The target was the flagellar protein FlgN from Paenibacillus.

Target sequence: MAEVEEQLLDSCKRLVAIQQKQLQIAQLERYDTQIDDIYQLEAPKLEQQKNIDSIRVATADFTLLSSHAEAKLLNSIEELRSLNDQLQFIISQWYDENSRSMRQVSVQRKTLQSYGGMYSNDVISYYIDSKN

Starting minibinder: MLEEKLEEEEQKMKIFDKVIAELRRRLEKRDDDDDDDDGDEDRKLVLNQLLEAILKYYFKNWREVLDELEKDVKENKDDDD

Folding the sequences together gives this model.
């Protein structure tokens, strides 16, 4: 159990560090080159998410977490939420800026649908058909 | 039950990764082409689709991961102390 606590805390700490770096990159305000650098950090982030998910599957009962570990985990989760919201806000601003700089707004909808037709059009149609 | 949820999340992430990778590939391919105004506008369209996909899927999925972990950690808070 103490080993599970340490692994979980370590994965959360690494996630915080990765998201902090993504946010620092996003704050440089050169979005056309920054997307690449931010995306390259997704692979190690996904690895830590898989580590956490593996621990969740292997751990039937989180009631054995110490109060100290619980407090640290909750603090890390709140920090990750804050970083997630800040990054989302910046990328939302990039979307607005890029949209305003485009000459033909209607064309962007056609581009996504053409792409989806090859790979995800059936997925998008499936979600649209599930009315509830 | 948790195993089914993990498979579902992994499939969603794989689909998202494929869409993001394809959009990035189109951005890089346009940089190799002749640079005129049409090329720049096409780049902005692909970038716009990439940003929209990130906003629509990525942040929502990540928030769900954090919510699930928080629920697991907090389930002991209602025990009588």
């Amino acid at each position: 159990m103490a080993e599970v606590e340490e692994q979980l805390l370590d994965s959360c700490k690494r996630l915080v560090a990765i998201q902090q770096k993504q946010l620092q990159i996003a704050q440089l305000e050169r979005y056309d080159t920054q997307i690449d650098d931010i995306y390259q950090l997704e692979a190690p982030k996904l690895e830590q998410q898989k580590n956490i998910d593996s621990i969740r599957v292997a751990t039937a009962d989180f009631t054995l977490l110490s109060s100290h570990a619980e407090a640290k985990l909750l603090n890390s989760i709140e920090e990750l939420r804050s970083l997630n919201d800040q990054l989302q806000f910046i990328i939302s601003q990039w979307y607005d800026e890029n949209s305003r700089s485009m000459r033909q707004v209607s064309v962007q909808r056609k581009t996504l649908q053409s792409y989806g037709g090859m790979y995800s059009n059936d997925v998008i149609s499936y979600y649209i058909d599930s009315k509830n | 039950m948790l195993e089914e949820k993990l498979e579902e999340e992994e499939q969603k992430m794989k689909i998202f990764d494929k869409v993001i990778a394809e959009l990035r590939r189109r951005l890089e391919k346009r940089d190799d082409d002749d640079d005129d105004d049409d090329g720049d506008e096409d780049r902005k369209l692909v970038l716009n689709q990439l940003l929209e996909a990130i906003l629509k899927y990525y942040f929502k999925n990540w928030r769900e991961v954090l919510d699930e972990l928080e629920k697991d950690v907090k389930e002991n808070k209602d025990d009588d102390d």

All structures and effects described here are a structural model's predictions, plausible but never measured.

## Round 1: Arg63Leu

Arg63, on the binder's second helix, formed a salt bridge with the target's Asp85 and a hydrogen bond with its Gln88. Predicted affinity with Arg63Leu showed no real departure from the starting design, which was kept. Leucine gave up both bonds and rested against the target's Asn84, suggesting that they contributed little on balance.

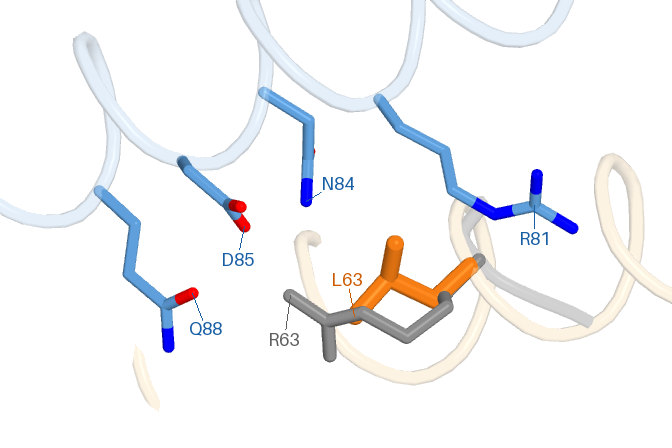
Arg63Leu near the target's Asn84, Asp85 and Gln88, with the old side chain gray, the new one orange and target residues blue. Throughout, dashed lines are the polar contacts of just the one model drawn; a bond that most other predictions lack is treated as absent in the text.

## Round 2: Glu22Asn

Glu22, on the binder's first helix, had no lasting contact with the target. With Glu22Asn in place, modelled binding stayed level, and glutamate was retained. Asparagine found no partner either, so this position probably lay outside the interface.

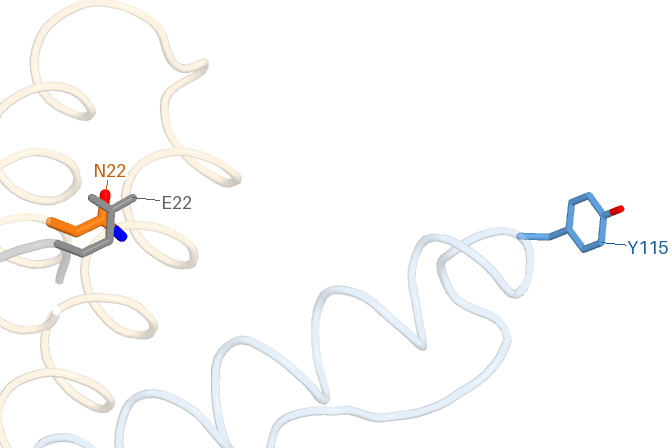
Glu22Asn, shown with the target's Tyr115.

## Round 3: Leu2Met and Leu66Asn

The binder's Leu2, on the first helix, touched the target's Val57, while Leu66, on the second, lay against the target's Leu80 and Arg81. The variant was expected to bind far less tightly than the starting design and was dropped. It could no longer be placed reliably on the target. A polar amide facing the target's leucine was a plausible cause, but neither replacement was tested alone.

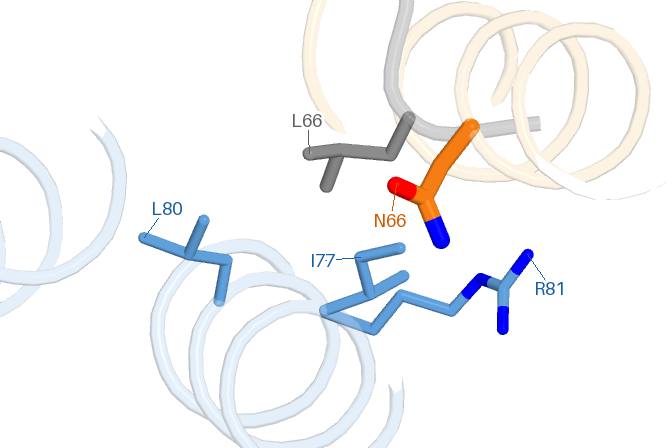
Leu66Asn by the target's Ile77, Leu80 and Arg81, with the two binders superimposed.

## Round 4: Leu6Phe

Leu6, on the binder's first helix, leaned on the target's Asp53 and Val57. Predicted affinity for Leu6Phe was essentially unchanged, so leucine stayed. The ring made no persistent contact, and the binder's Glu10 lost its salt bridge to the target's Lys50. This end of the helix apparently carried little load.

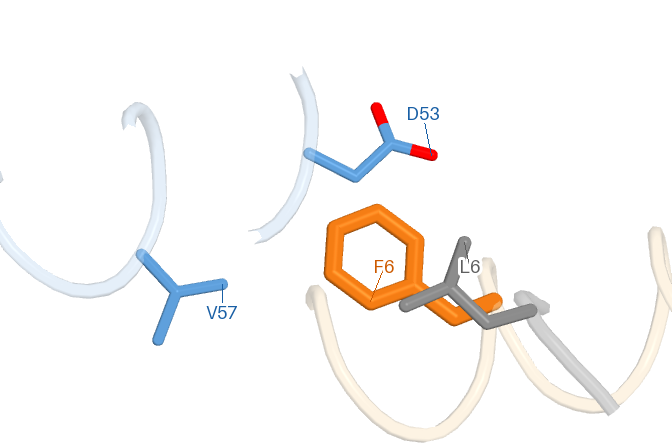
Leu6Phe with the target's Asp53 and Val57.

## Round 5: Glu41Leu and Trp62Met

Both positions lay on the binder's second helix. Glu41 had no regular partner, whereas Trp62 sat among the target's Leu15, Gln19, Lys45, Gln49 and Asn84, hydrogen bonding to Gln19. With both replacements in place, computed binding rose, and this became the best design so far.

Leu41 reached the target's Val105, Met62 kept the tryptophan's neighbors except Gln19, and the binder shifted. Leucine may have added useful nonpolar contact, and flexible methionine may have fitted more easily than a rigid indole, but the credit could not be divided.

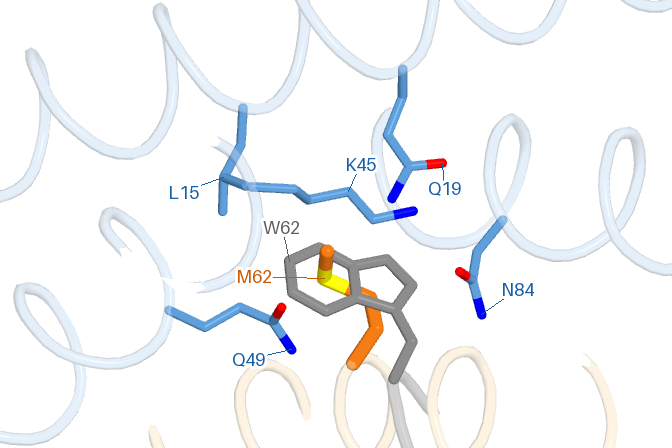
Trp62Met among the target's Leu15, Gln19, Lys45, Gln49 and Asn84.

## Round 6: Phe59Lys

Phe59, midway along the binder's second helix, nestled against the target's Leu87, Gln88 and Ile91, with a backbone hydrogen bond to its Asn84. The Phe59Lys variant was expected to bind less tightly than the best design so far and was discarded. Lysine touched only Gln88. A slender, charged side chain probably could not cover the leucine and isoleucine as the ring had.

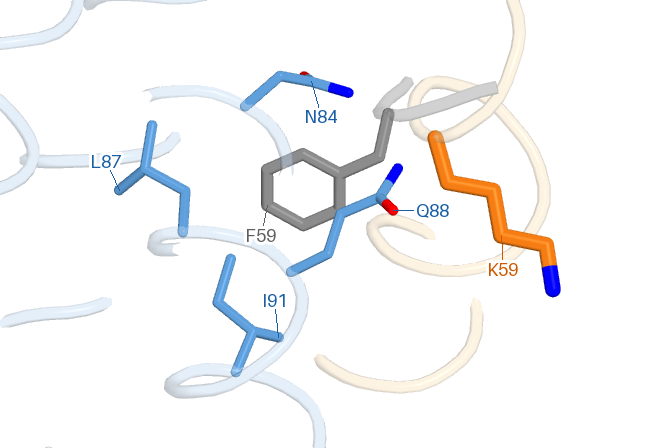
Phe59Lys beside the target's Asn84, Leu87, Gln88 and Ile91.

## Round 7: Asn48Lys and Phe59Lys

Phe59Lys returned alongside a replacement of Asn48, which lay earlier on the same helix, touching the target's Tyr95 and Met102 and hydrogen bonding to its Ser99. Predicted affinity declined steeply from the best design so far, and neither was kept.

The binder shifted, Lys59 only grazed the target's Gln88, and Lys48 kept Tyr95 and Met102 but lost the bond to Ser99. Since the decline exceeded that with Phe59Lys alone, Asn48Lys seemed to add its own penalty, perhaps because a long, charged chain suited the site less than a compact amide.

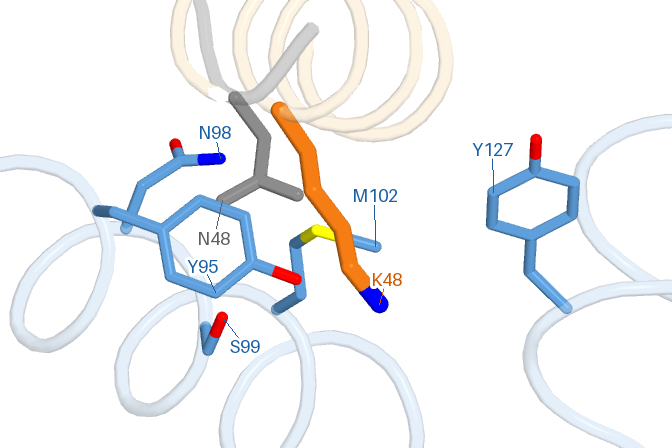
Asn48Lys near the target's Tyr95, Asn98, Ser99 and Met102.

## Round 8: Leu55Ser and Met62Asn

On the binder's second helix, Leu55 covered the target's Ile91, Ser92 and Tyr95, and Met62 contacted its Leu15, Lys45, Gln49 and Asn84. With Leu55Ser and Met62Asn in place, modelled binding fell, and the pair was rejected.

Ser55 scarcely reached the target. Asn62 hydrogen bonded to the target's Gln19, Gln49 and Asn84 but left Leu15. The new bonds apparently did not repay the nonpolar contact lost across these positions.

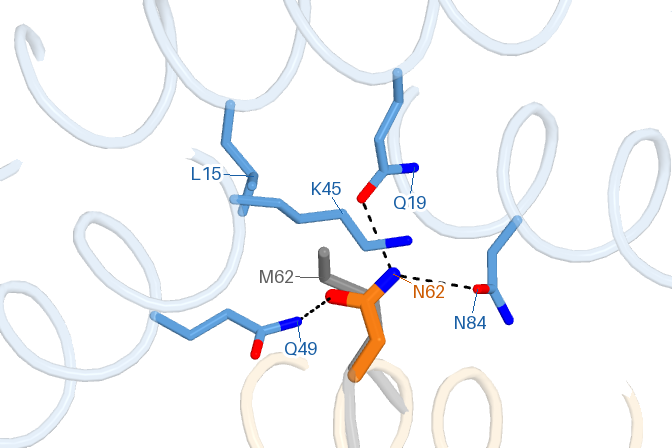
Met62Asn among the target's Leu15, Gln19, Lys45, Gln49 and Asn84.

## Round 9: Ile54Trp and Asn76His

Ile54, on the binder's second helix, met the target's Ile35 and Tyr39, while Asn76, near that helix's end, touched the target's Thr63. The variant was expected to bind about as well as the best design so far and was not adopted.

Trp54 additionally reached the target's Ile38, Glu42 and Ile91, hydrogen bonding to Glu42, and His76 added its Phe62. There was evidently room for larger residues, but the contacts did not explain why no gain followed.

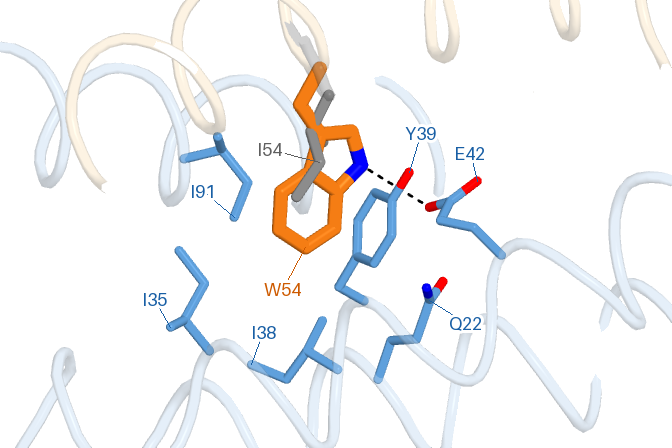
Ile54Trp with the target's Ile35, Ile38, Tyr39, Glu42 and Ile91.

## Round 10: Asn48His and Leu66Phe

The binder's Asn48 bonded to the target's Ser99 beside Tyr95 and Met102, and its Leu66 lay against the target's Ile77, Leu80 and Arg81. Predicted affinity for the pair was below the best design so far, which stood.

His48 hydrogen bonded to both Tyr95 and Ser99, while Phe66 traded Ile77 for the target's Asn84. Either ring may have fitted less well than the smaller original, though the contacts did not settle which.

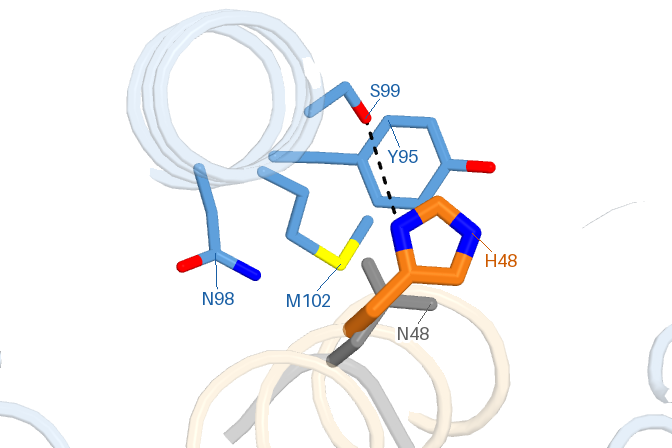
Asn48His near the target's Tyr95, Asn98, Ser99 and Met102.

## Round 11: Ile20Ala

Ile20, on the binder's first helix, touched the target's Asp36 and Tyr39. With Ile20Ala in place, computed binding rose, making this the best design so far, with Leu41 and Met62 carried along.

Alanine kept only Tyr39, but the binder's Asp17 now hydrogen bonded to that tyrosine, and its Asn48 to the target's Asn98. Removing a branched, greasy group from beside an aspartate may have let the helices settle more comfortably.

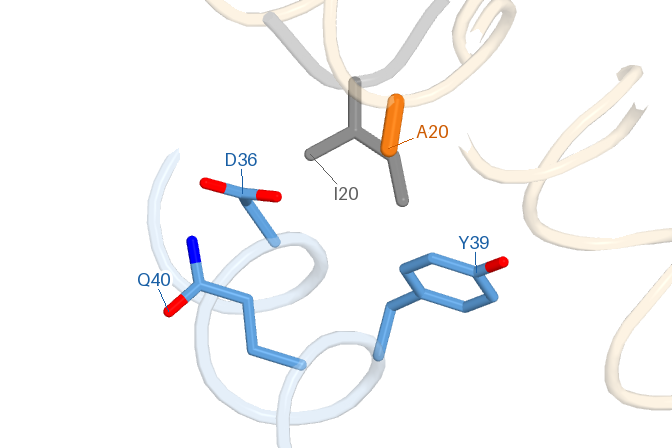
Ile20Ala beside the target's Asp36, Tyr39 and Gln40.

## Round 12: Phe59Tyr and Leu69Tyr

The binder's Phe59 lay against the target's Asn84, Leu87, Gln88 and Ile91, and Leu69, farther along the second helix, sat among the target's Leu8, Ile52, Arg56 and Ile77. The variant was expected to bind far less tightly than the best design so far and was set aside.

The binder docked differently, with Tyr59 at the target's Leu15, Gln19 and Lys45, and Tyr69 at its Ile35 and Tyr95. One or both original sites probably could not accommodate the added bulk and hydroxyl.

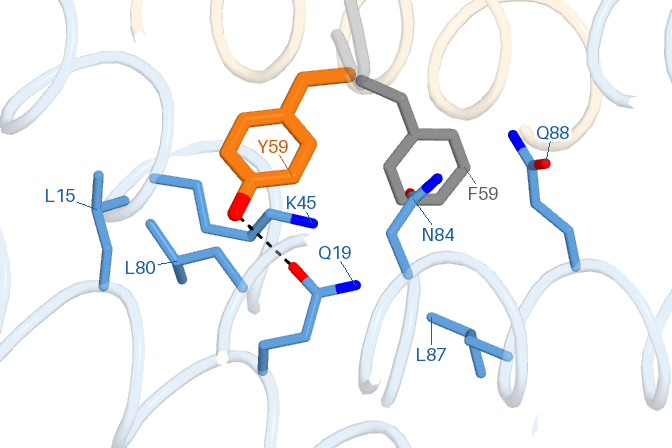
Phe59Tyr with the target's Leu15, Gln19, Lys45, Asn84, Leu87 and Gln88.

## Round 13: Leu51Phe

Leu51, on the binder's second helix, contacted the target's Ile35, Trp94 and Tyr95. Predicted affinity with Leu51Phe matched the best design so far, and leucine remained. The ring also reached the target's Tyr31, Ile91 and Asn98, but the binder's Met62, Val65 and Val73 gave up some contact. Gains in this aromatic patch may have been offset farther along the helix.

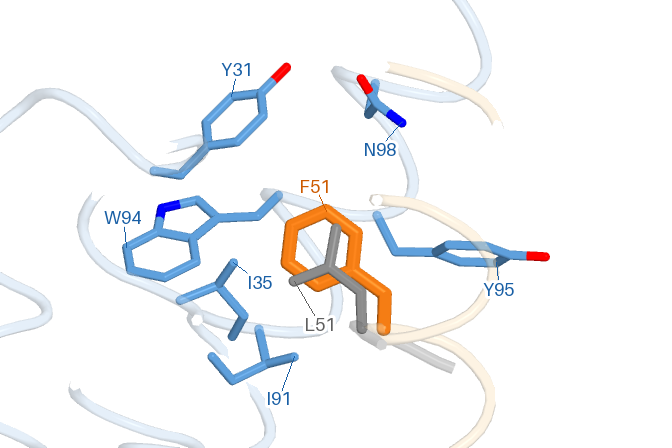
Leu51Phe among the target's Tyr31, Ile35, Ile91, Trp94, Tyr95 and Asn98.

## Round 14: Leu69Ala

The binder's Leu69 occupied the site formed by the target's Leu8, Ile52, Arg56 and Ile77. With Leu69Ala in place, modelled binding fell, so leucine was kept. Alanine held no lasting contact, the binder moved, and its Val65 lost the target's Gln49 and Ile52. Leucine seemed to be an anchor, too long for a methyl group to replace and, if round 12 was any guide, better fitted than tyrosine.

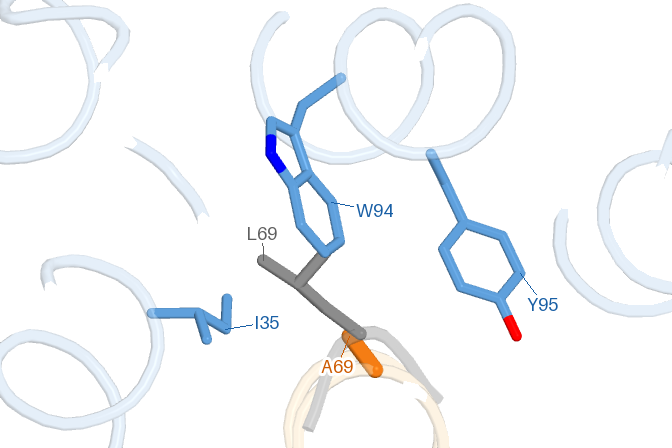
Leu69Ala with the two binders superimposed, showing the target's Ile35, Trp94 and Tyr95.

## Round 15: Tyr58Trp and Val65Ala

On the binder's second helix, Tyr58 rested on the target's Tyr39 and Glu42, and Val65 on its Gln49 and Ile52. The variant was expected to bind less tightly than the best design so far and was not retained.

Trp58 added the target's Ile38, but Ala65 lost touch altogether, and the binder's Leu50 and Ile54 left Tyr39. A gap at position 65, crowding at position 58, or both could have been responsible.

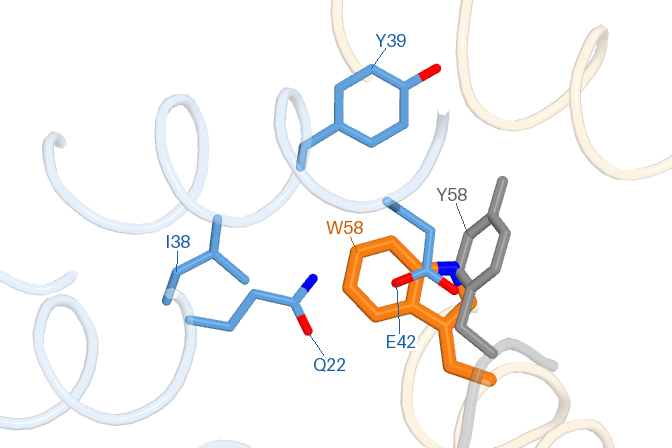
Tyr58Trp near the target's Gln22, Ile38, Tyr39 and Glu42.

## Round 16: Glu52Arg

Glu52, on the binder's second helix, only brushed the target's Tyr95. Predicted affinity with Glu52Arg was about that of the best design so far, and glutamate stayed. Arginine made the same glancing contact, so charge seemed to matter little here.

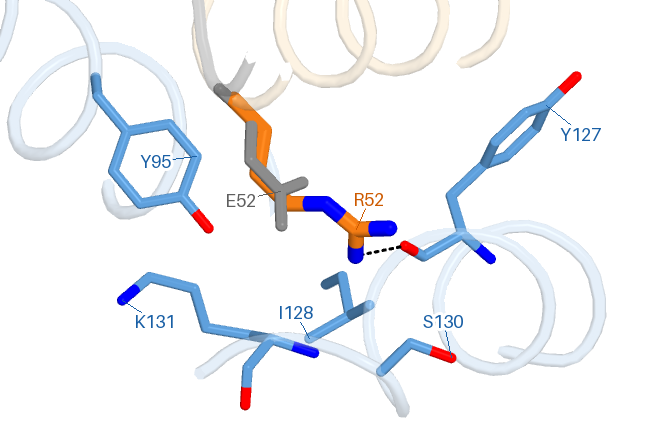
Glu52Arg with the target's Tyr95, Tyr127, Ile128, Ser130 and Lys131.

## Round 17: Arg43Phe

Arg43, early in the binder's second helix, formed a salt bridge with the target's Asp32. With Arg43Phe in place, computed binding stayed level, and arginine was kept. The ring simply lay against Asp32. As in round 1, the salt bridge looked dispensable, perhaps because water competed for both charges.

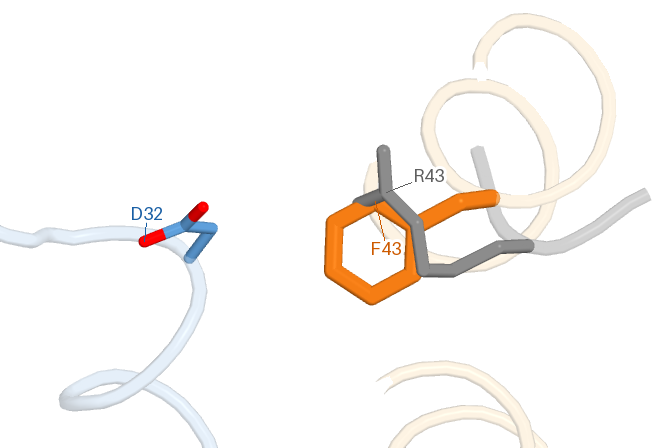
Arg43Phe beside the target's Asp32.

## Round 18: Glu70Pro

Glu70, on the binder's second helix, touched the target's Ile77 and formed a salt bridge with its Arg81, while sitting near the like-charged Glu78. The Glu70Pro variant was expected to bind less tightly than the best design so far and was dropped.

The binder took another orientation, with the backbone of Pro70 hydrogen bonded to the target's Tyr31. Proline lacks the amide hydrogen that a helix relies on, so distortion beside Leu69 may have mattered more than the lost charge.

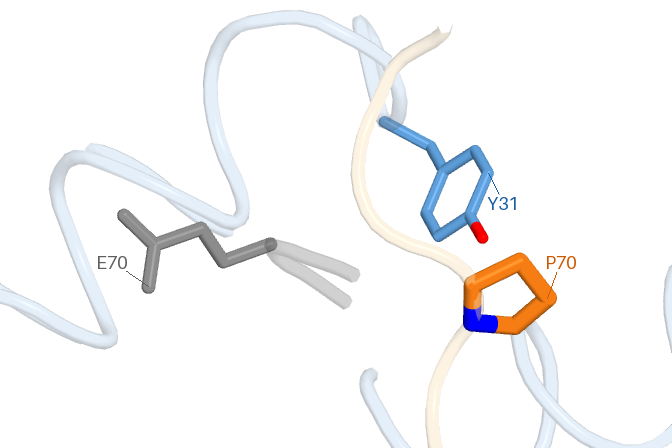
Glu70Pro with the two binders superimposed, showing the target's Tyr31.

## Round 19: Val73Glu

Val73, late in the binder's second helix, was tucked among the target's Leu65, Glu70, Leu73 and Leu74. Predicted affinity with Val73Glu declined from the best design so far, and valine stayed. The binder docked another way, leaving Glu73 just skimming the target's Asp32. A carboxylate was probably unwelcome among leucines and next to another glutamate.

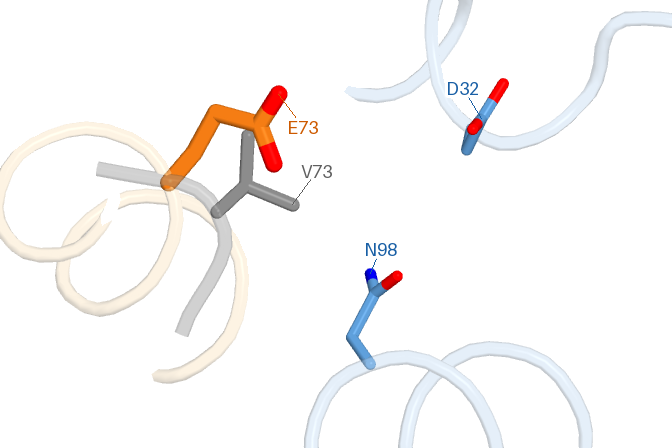
Val73Glu with the two binders superimposed, showing the target's Asp32 and Asn98.

## The final design

The overall best was the round 11 design, carrying Ile20Ala, Glu41Leu and Trp62Met. It was predicted to bind far better than the starting design, with a confidently modelled interface.

Final sequence: MLEEKLEEEEQKMKIFDKVAAELRRRLEKRDDDDDDDDGDLDRKLVLNQLLEAILKYYFKNMREVLDELEKDVKENKDDDD

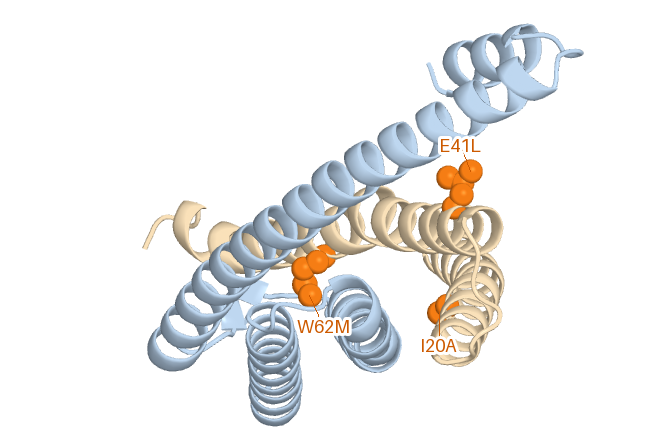
The final complex, with the target pale blue, the binder pale orange and side chains that differ from the start as orange spheres.

## What this target wants from a binder

The predictions favored a long second helix presenting well-fitted nonpolar side chains. The clearest cases were the binder's Phe59 against the target's Leu87 and Ile91, Leu69 against its Leu8, Ile52 and Ile77, and Val73 among its Leu65, Leu73 and Leu74. Evidence from paired replacements also favored leucine at binder positions 41, 55 and 66, methionine at 62, tyrosine at 58 and valine at 65. Asparagine was preferred at 48, bonding to the target's Asn98 and Ser99. On the first helix, small alanine at 20 suited the space by the target's Tyr39.

Larger rings at binder positions 51 and 54 were tolerated without predicted gain, and positions 6, 22, 43, 52, 63 and 76 accepted the replacements tried. The predictions argued against putting charge into the nonpolar sites, shrinking the anchors, exchanging nonpolar contact for hydrogen bonds, or placing proline within the binding helix.